A phenylalanine on a loop, flanked by a proline and the small side chains of a short strand, was the most distinctive residue of the site on this target, an SCO0607 family lipoprotein from an unclassified Streptomyces. All structures and binding outcomes described here were computed, not measured.

Target sequence: MKDAICRGGEYPVMTVGGTGSACVSDGKPPPEGFTRYPDGKVPEHVDDSWDVYWRTHTLDDKGTIIDAPAPR

Starting design, a 77-residue minibinder: SNLSIKEIEAILDRYRRMLRRNFGMNFTVRDLLDEKVIAQIARFIIAMYGEDTPPYAFDMIRDILRLRRLYFRLLAQ

Predicted structure:
């Protein structure tokens, strides 16, 4: 557990309906197609337990946790 | 093309590291083989940088799409 997911002044967002994440500057909303992580399930460091969890799980349009789809 | 599956994965891993380092994005090599994910990456970069988007970002996205197509073509053989 070495690297923070985001630098200071940024917050993590996750892909809706797929895997992968990005960092958004504080004060800006998540761009289209991304959302904030659910409370209590936010990764803090690369490869921490929540970072690994979200490699196989995502959120649908309603915010429900679902299995991540296979790549296509 | 002369690229092997392993060589494609290595190039995509270099792009994975560039996405993390230069754009604050965390995607796996497996993610970079998914066309919807690649489109989301492009949309994110444009949303965050707008007119300040570095020109190499477009070249990178195009190359990732090309490598994905080649990857699946080789798997189908």
């Amino acid at each position: 557990m070495k690297d923070a997911i985001c630098r200071g002044g940024e917050y993590p967002v996750m892909t809706v309906g797929g895997t992968g994440s990005a960092c958004v500057s504080d004060g800006k909303p998540p761009p289209e197609g991304f959302t904030r992580y659910p409370d209590g399930k936010v990764p803090e460091h690369v490869d921490d337990s929540w970072d690994v969890y979200w490699r196989t799980h995502t959120l649908d349009d309603k915010g429900t946790i679902i299995d991540a789809p296979a790549p296509r | 093309s002369n690229l092997s599956i392993k060589e494609i994965e290595a190039i995509l891993d270099r792009y994975r590291r560039m996405l993390r380092r230069n754009f604050g994005m965390n995607f796996t090599v497996r993610d970079l083989l998914d066309e919807k994910v690649i489109a989301q990456i492009a949309r994110f970069i444009i949303a965050m940088y707008g007119e300040d988007t570095p020109p190499y970002a477009f070249d990178m996205i195009r190359d990732i799409l090309r490598l994905r197509r080649l990857y699946f073509r080789l798997l189908a053989q």

That phenylalanine, target F34, lay against the binder's third helix. The binder loop after the first helix paired with target strand residues S21 to C23, while the later helices met the target's tail at P71 and R72. Each trial was compared with the reference, meaning the best design up to that point. Residues below belong to the binder unless marked as the target's.

Trial 1 made the replacement Q40->H in the third helix, where the glutamine rested on target F34. From what the model said, it likely had no effect on binding, and the starting design remained the reference. The histidine kept that contact and also reached target T15, so it apparently served about as well as the similarly sized, polar glutamine.

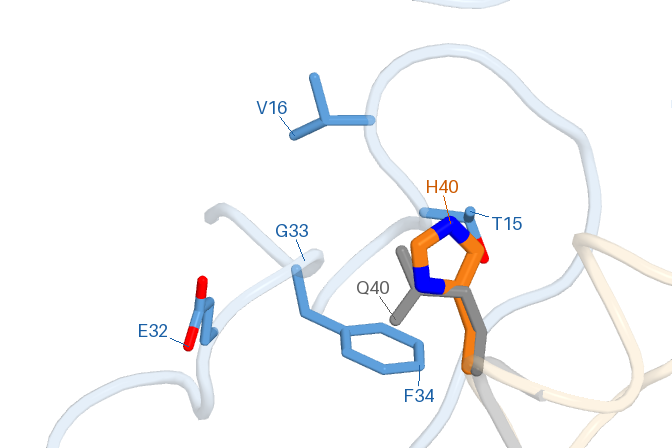
Q40->H is shown with the old side chain in gray, the new one in orange, and target T15, V16, E32, G33 and F34 in blue. Only one of the repeated predictions is pictured each time, with dashes for its possible hydrogen bonds; some don't hold up in repeat predictions, and the text doesn't count them.

Trial 2 combined D13->E and R20->F in the first helix with A39->R in the third. Only R20 had steadily touched the target, hydrogen bonding to the backbone of target A4 and I5. The predicted verdict was improved binding, and all three replacements entered the reference. F20 lay against target D3 and V46, while E13 and R39 made no lasting contact. Nearby, the N26 side chain switched its hydrogen bond from target S21 to target D51. Covering a nonpolar valine with a ring was a plausible source of the gain, though this trial did not isolate it.

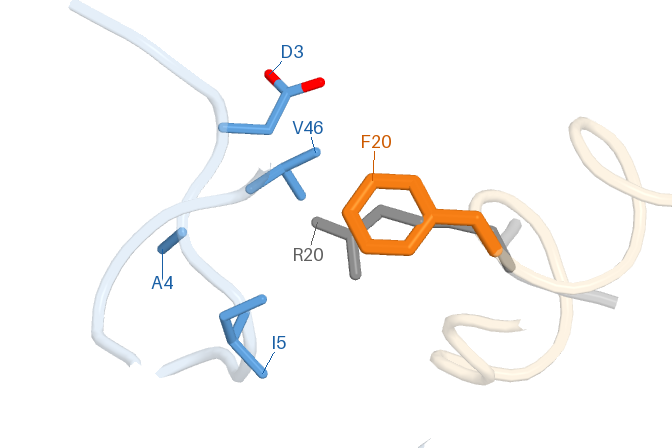
R20->F is shown beside target D3, A4, I5 and V46.

Trial 3 brought together F20->L, D31->N and F44->L. F20 had covered target D3 and V46, D31 in the second helix had hydrogen bonded to target T19, and F44 in the third had sat among target A22, V24, P31 and F34. The modeled complex suggested much looser binding than the reference. N31 kept the hydrogen bond, but L20 only grazed the target and L44 lost target A22 and V24. The leucines probably covered too little surface, although the loss could not be assigned to any one replacement.

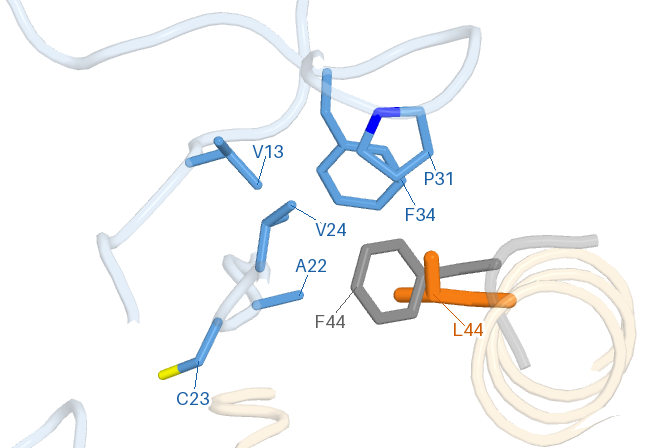
F44->L is shown among target A22, V24, P31 and F34.

Trial 4 tested D34->N, E35->Y and F44->M. Loop residue D34 had leaned on target P71, E35 had paired its backbone with that of target R72, and F44 had filled the hydrophobic patch around target F34. According to the structural model, binding decreased sharply. N34 and Y35 preserved the earlier contacts, whereas M44 missed target V24 and loop residue M25 came away from target A22. This suggested, without isolating it, that a flexible chain was a poor substitute for the flat ring.

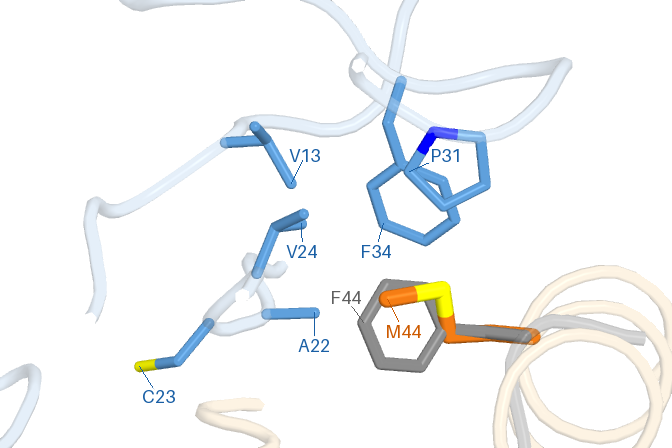
F44->M is shown among target A22, V24, P31 and F34.

Trial 5 introduced D34->S, Q40->D and F44->I. In the reference, D34 touched target P71, Q40 brushed target T15, G33 and F34, and F44 occupied the hydrophobic patch. The computed outcome was strongly negative for binding. S34 found a hydrogen bond to the backbone of target R72, but D40 had no stable partner and I44 retained only target F34. Thinner packing along the third helix probably outweighed the new polar contact.

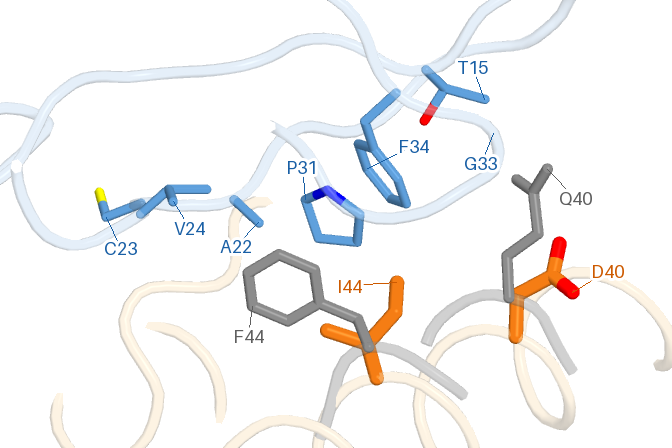
F44->I and Q40->D are shown with target T15, A22, V24, P31, G33 and F34.

Trial 6 made the single replacement N26->F in the strand-pairing loop. The asparagine had hydrogen bonded to target S21 through its backbone and to target D51 through its side chain. With this replacement, the binder was expected to fall far short of the reference. The backbone pairing survived and the ring settled on target S21 and C23, but the bond to target D51 disappeared and F20 lost target D3 and V46. Accommodating the bulky ring may have disturbed the neighboring packing.

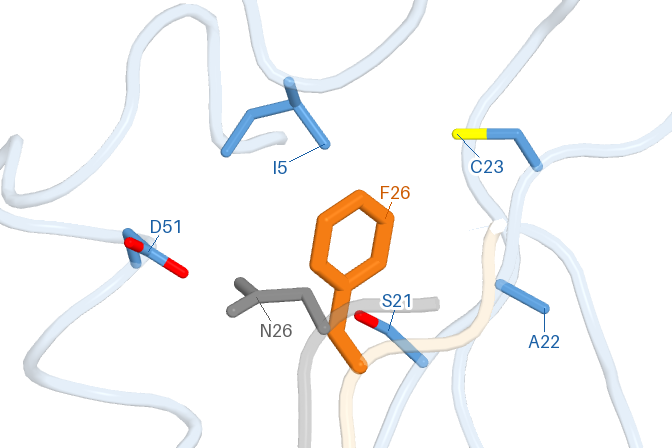
N26->F is shown near target I5, S21, A22, C23 and D51.

Trial 7 tested F44->I alone, replacing the ring that spanned target A22, V24, P31 and F34. From what the model said, this likely diminished binding greatly. Isoleucine reached only target F34, and M25 again left target A22. A short, beta-branched side chain seemed unable to span the patch, which could by itself have accounted for the outcome of trial 5.

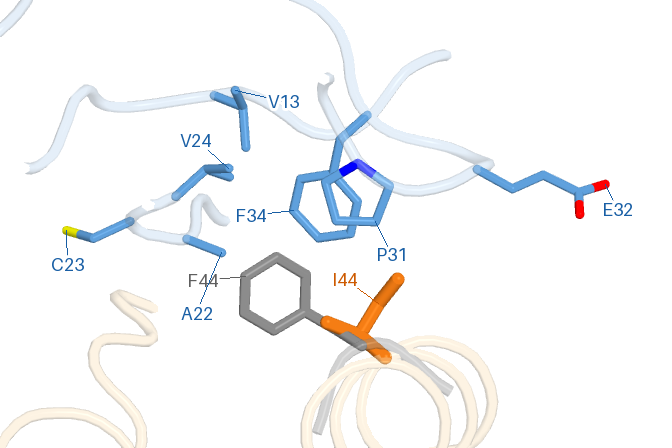
F44->I is shown among target A22, V24, P31, E32 and F34.

Trial 8 altered the loop with G24->F, M25->V and F27->N. G24 had skimmed the target strand, M25 had rested on target A22, and F27 had covered target T19, G20, S21 and F34. The predicted verdict was much worse binding. F24 gained packing against target R7 and C23, but V25 and N27 made only glancing contact. The new ring probably could not repay what the smaller side chains gave up, and losing glycine may also have strained the loop.

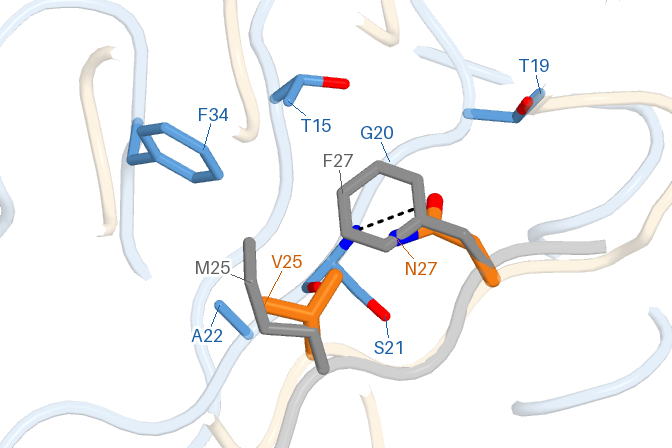
F27->N and M25->V are shown with target T19, G20, S21, A22 and F34.

Trial 9 combined N26->E, D31->G and Q40->F. N26 had hydrogen bonded to target S21 and D51, D31 had bonded to target T19, and Q40 had lightly touched the region of target F34. The modeled complex suggested far looser binding, and the binder could not be placed reliably enough to read new contacts. Repulsion between E26 and target D51, or a second helix destabilized by glycine, were possible causes only.

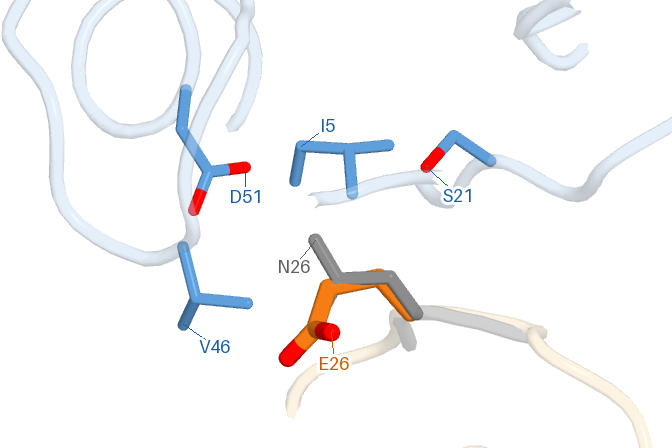
N26->E is shown near target I5, S21, V46 and D51, with the variant laid onto the reference's pose.

Trial 10 made the replacement F44->W, at the ring lying on target A22, V24, P31 and F34. According to the structural model, binding decreased, though less severely than with isoleucine. Tryptophan kept most of the patch but exchanged target V24 for target C23. A larger aromatic group apparently preserved much of the packing while matching the surface less well.

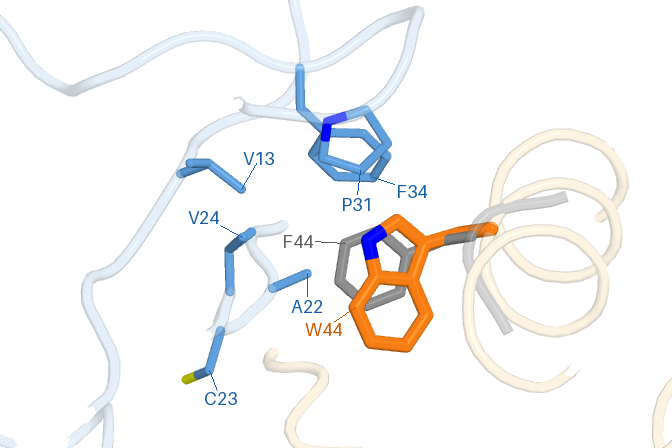
F44->W is shown among target A22, C23, V24, P31 and F34.

Trial 11 reversed a charge in the fourth helix with R68->E. The arginine had hydrogen bonded to the backbone of target R72. The computed outcome was positive for binding, and E68 joined the trial 2 replacements in the reference. The glutamate formed a salt bridge with target R72, and the binder's F72 came to rest against that same arginine. Trading like charges for complementary ones probably explained the gain, despite some lost packing elsewhere.

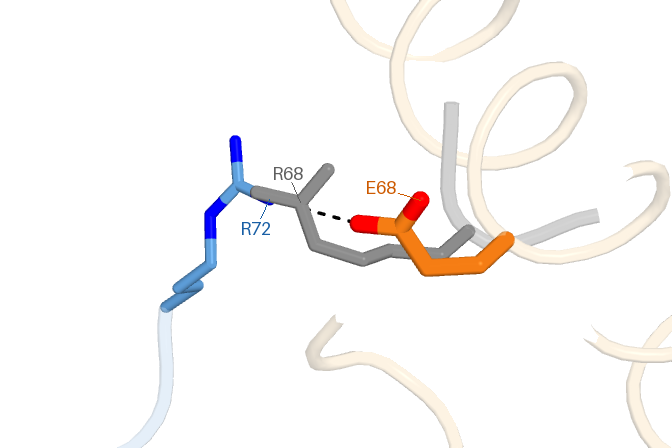
R68->E is shown beside target R72.

Trial 12 tested F20->N, where the ring had lain against target D3 and V46. With asparagine there, the binder was expected to underperform the reference by a wide margin. N20 made no persistent contact with the target. This isolated replacement supported the idea that position 20 contributed through packing that a small polar side chain could not supply.

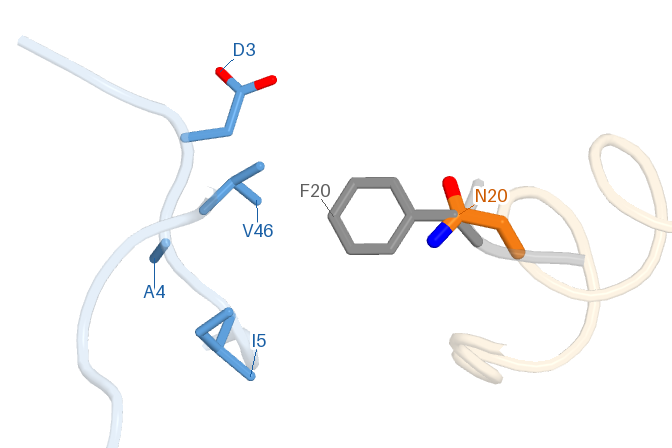
F20->N is shown beside target D3, A4, I5 and V46.

Trial 13 introduced F27->W, D31->G and L33->E. F27 had covered target T19, G20 and F34, D31 had bonded to target T19, and L33 in the second helix had just reached target R72. From what the model said, binding likely fell steeply. No dependable bound arrangement emerged, so contacts could not explain the result. The similar outcome of trial 9 cast suspicion on their shared D31->G, but it was never tested alone.

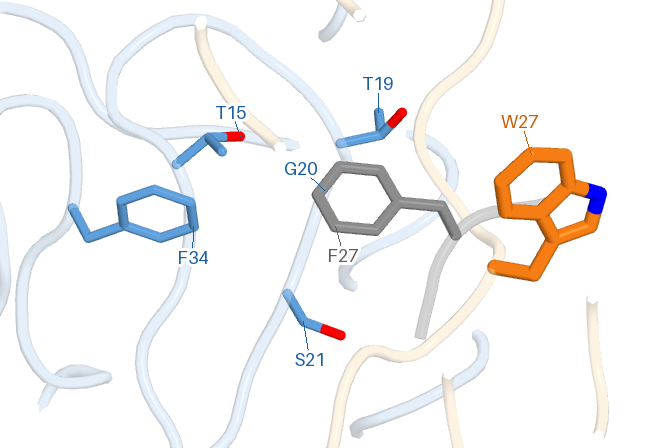
F27->W is shown with target T15, T19, G20, S21 and F34.

Trial 14 made the replacement R21->K in the first helix, at a residue whose backbone hydrogen bonded to target R7. The predicted verdict was steady binding, and the reference kept R21. Lysine preserved both the bond and the positive charge, which probably left little for the interface to distinguish.

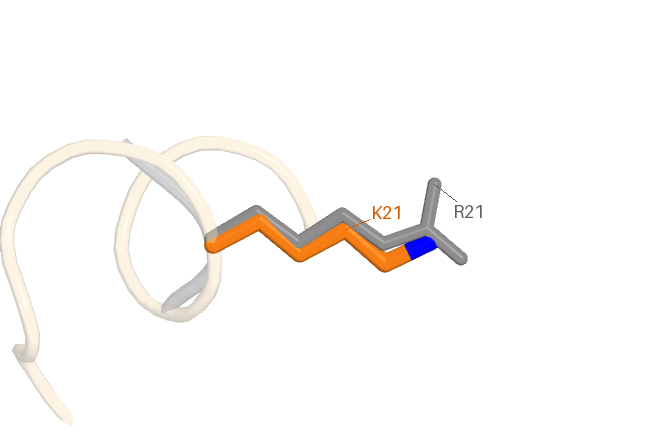
R21->K is shown with no target residue near enough to be drawn.

Trial 15 exchanged aromatic residues through F20->W, F44->Y and F72->Y. The original rings had touched target D3 and V46, the hydrophobic patch, and target R72, respectively. The modeled complex suggested much looser binding. Y72 kept its contact, but W20 merely brushed target A4 and I5. Y44 hydrogen bonded to the backbone of target C23 while losing target V24, and M25 slipped off target A22. Ring shape at position 20, 44 or both seemed to matter beyond aromatic character.

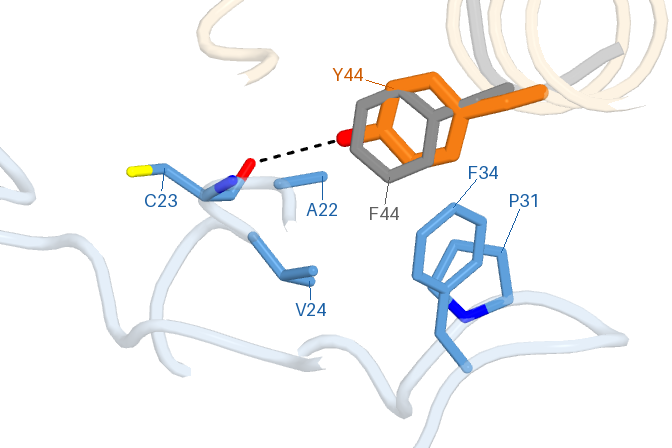
F44->Y is shown among target A22, C23, V24, P31 and F34.

Trial 16 tested N26->L, at the loop asparagine that bonded to target S21 and D51. According to the structural model, binding was essentially unaffected, and the reference kept N26. Leucine maintained the backbone pairing with target S21 and gave up the bond to target D51. That bond therefore looked dispensable, making ring bulk the likelier problem in trial 6.

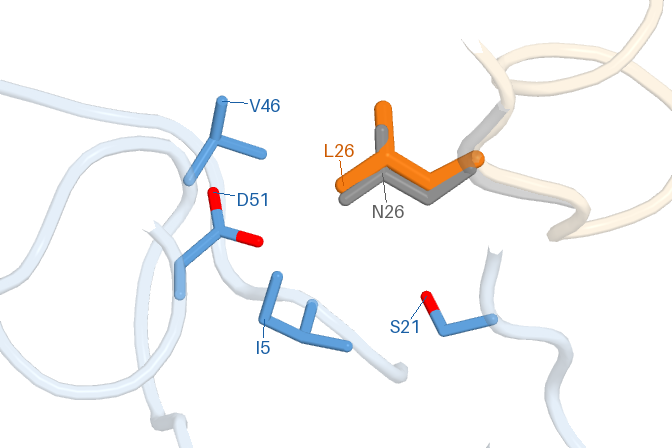
N26->L is shown near target I5, S21, V46 and D51.

Trial 17 combined N26->T, F44->I and F72->L. N26 had bonded to target S21 and D51, F44 had filled the hydrophobic patch, and F72 had lain against target R72. The computed outcome was strongly negative for binding, with the binder's placement too uncertain to assign contacts. F44->I was a likely contributor given trial 7, while the effects of the other replacements remained unresolved.

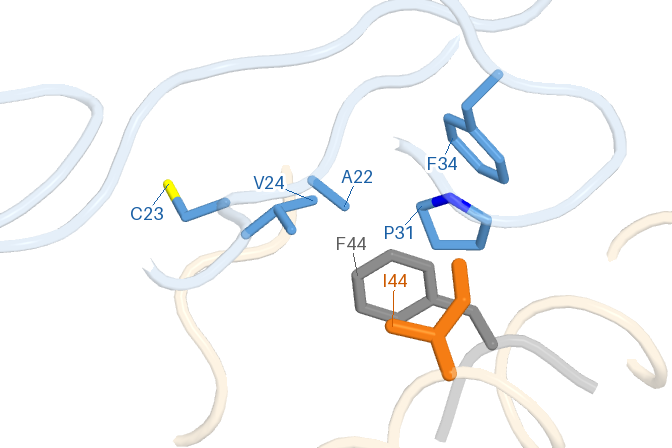
F44->I is shown with target A22, C23, V24, P31 and F34.

Trial 18 introduced V37->E in the third helix with L65->E and E68->R in the fourth. Neither V37 nor L65 had steadily touched the target, while E68 had formed the salt bridge with target R72. With these replacements, the binder was expected to outbind the reference, and all were carried forward. E37 lay against target T15 and G18, hydrogen bonding to target T15 and to the backbone of target T19 and G20. E65 made no lasting contact, and R68 returned to the backbone of target R72. A carboxylate suits a loop offering hydroxyl and backbone amide donors, so E37 was the likeliest source of the gain, although it was not isolated.

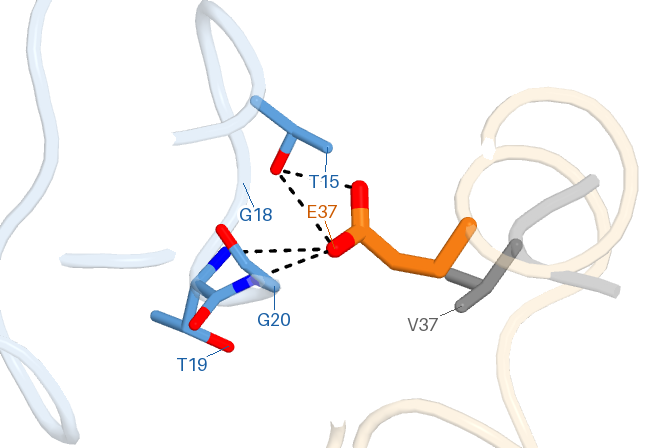
V37->E is shown beside target T15, G18, T19 and G20.

The design from trial 18 was the best overall, with a confidently modeled interface and predicted binding far better than at the start. It carried D13->E, R20->F, V37->E, A39->R and L65->E.

Final sequence: SNLSIKEIEAILERYRRMLFRNFGMNFTVRDLLDEKEIRQIARFIIAMYGEDTPPYAFDMIRDIERLRRLYFRLLAQ

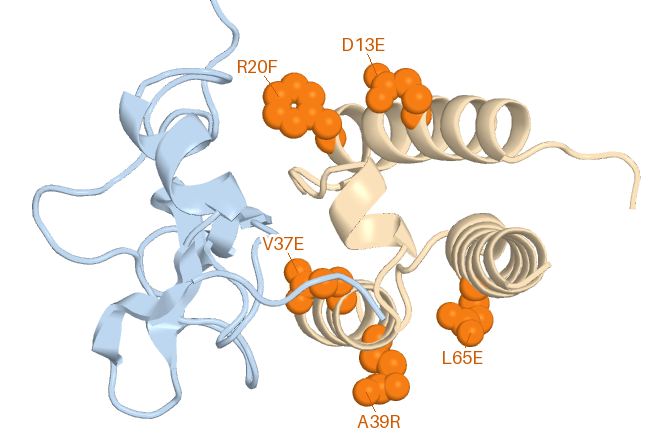
The whole final complex is shown with the target in pale blue, the binder in pale orange, and side chains that differ from the start as orange spheres.

Taken together, the predictions favored phenylalanine at position 44, spanning target A22, V24, P31 and F34, and another at position 20. Every alternative at 44 that could be placed lost target V24. The case for F20 rested mainly on trial 12, since it was not among the final design's steady contacts. The favored loop paired its backbone with target S21 and C23 and presented M25 and F27 for packing, with asparagine or leucine acceptable at 26. At the target loop from T15 to G20, the predictions favored the hydrogen bond acceptors D31 and E37, although the evidence for these, as for M25 and F27, came from combined replacements.

Beside target R72, the predictions favored glutamate over arginine at 68 when that was the only difference, leaving E68 together with E37 as a promising untested pairing. They disfavored smaller aliphatic residues or larger rings at 44, a small polar residue at 20, phenylalanine at 26 and, less certainly, glycine at 31. Across the modeled complexes, new contacts elsewhere did not make up for losing the fit of the phenylalanines at 20, 27 and 44.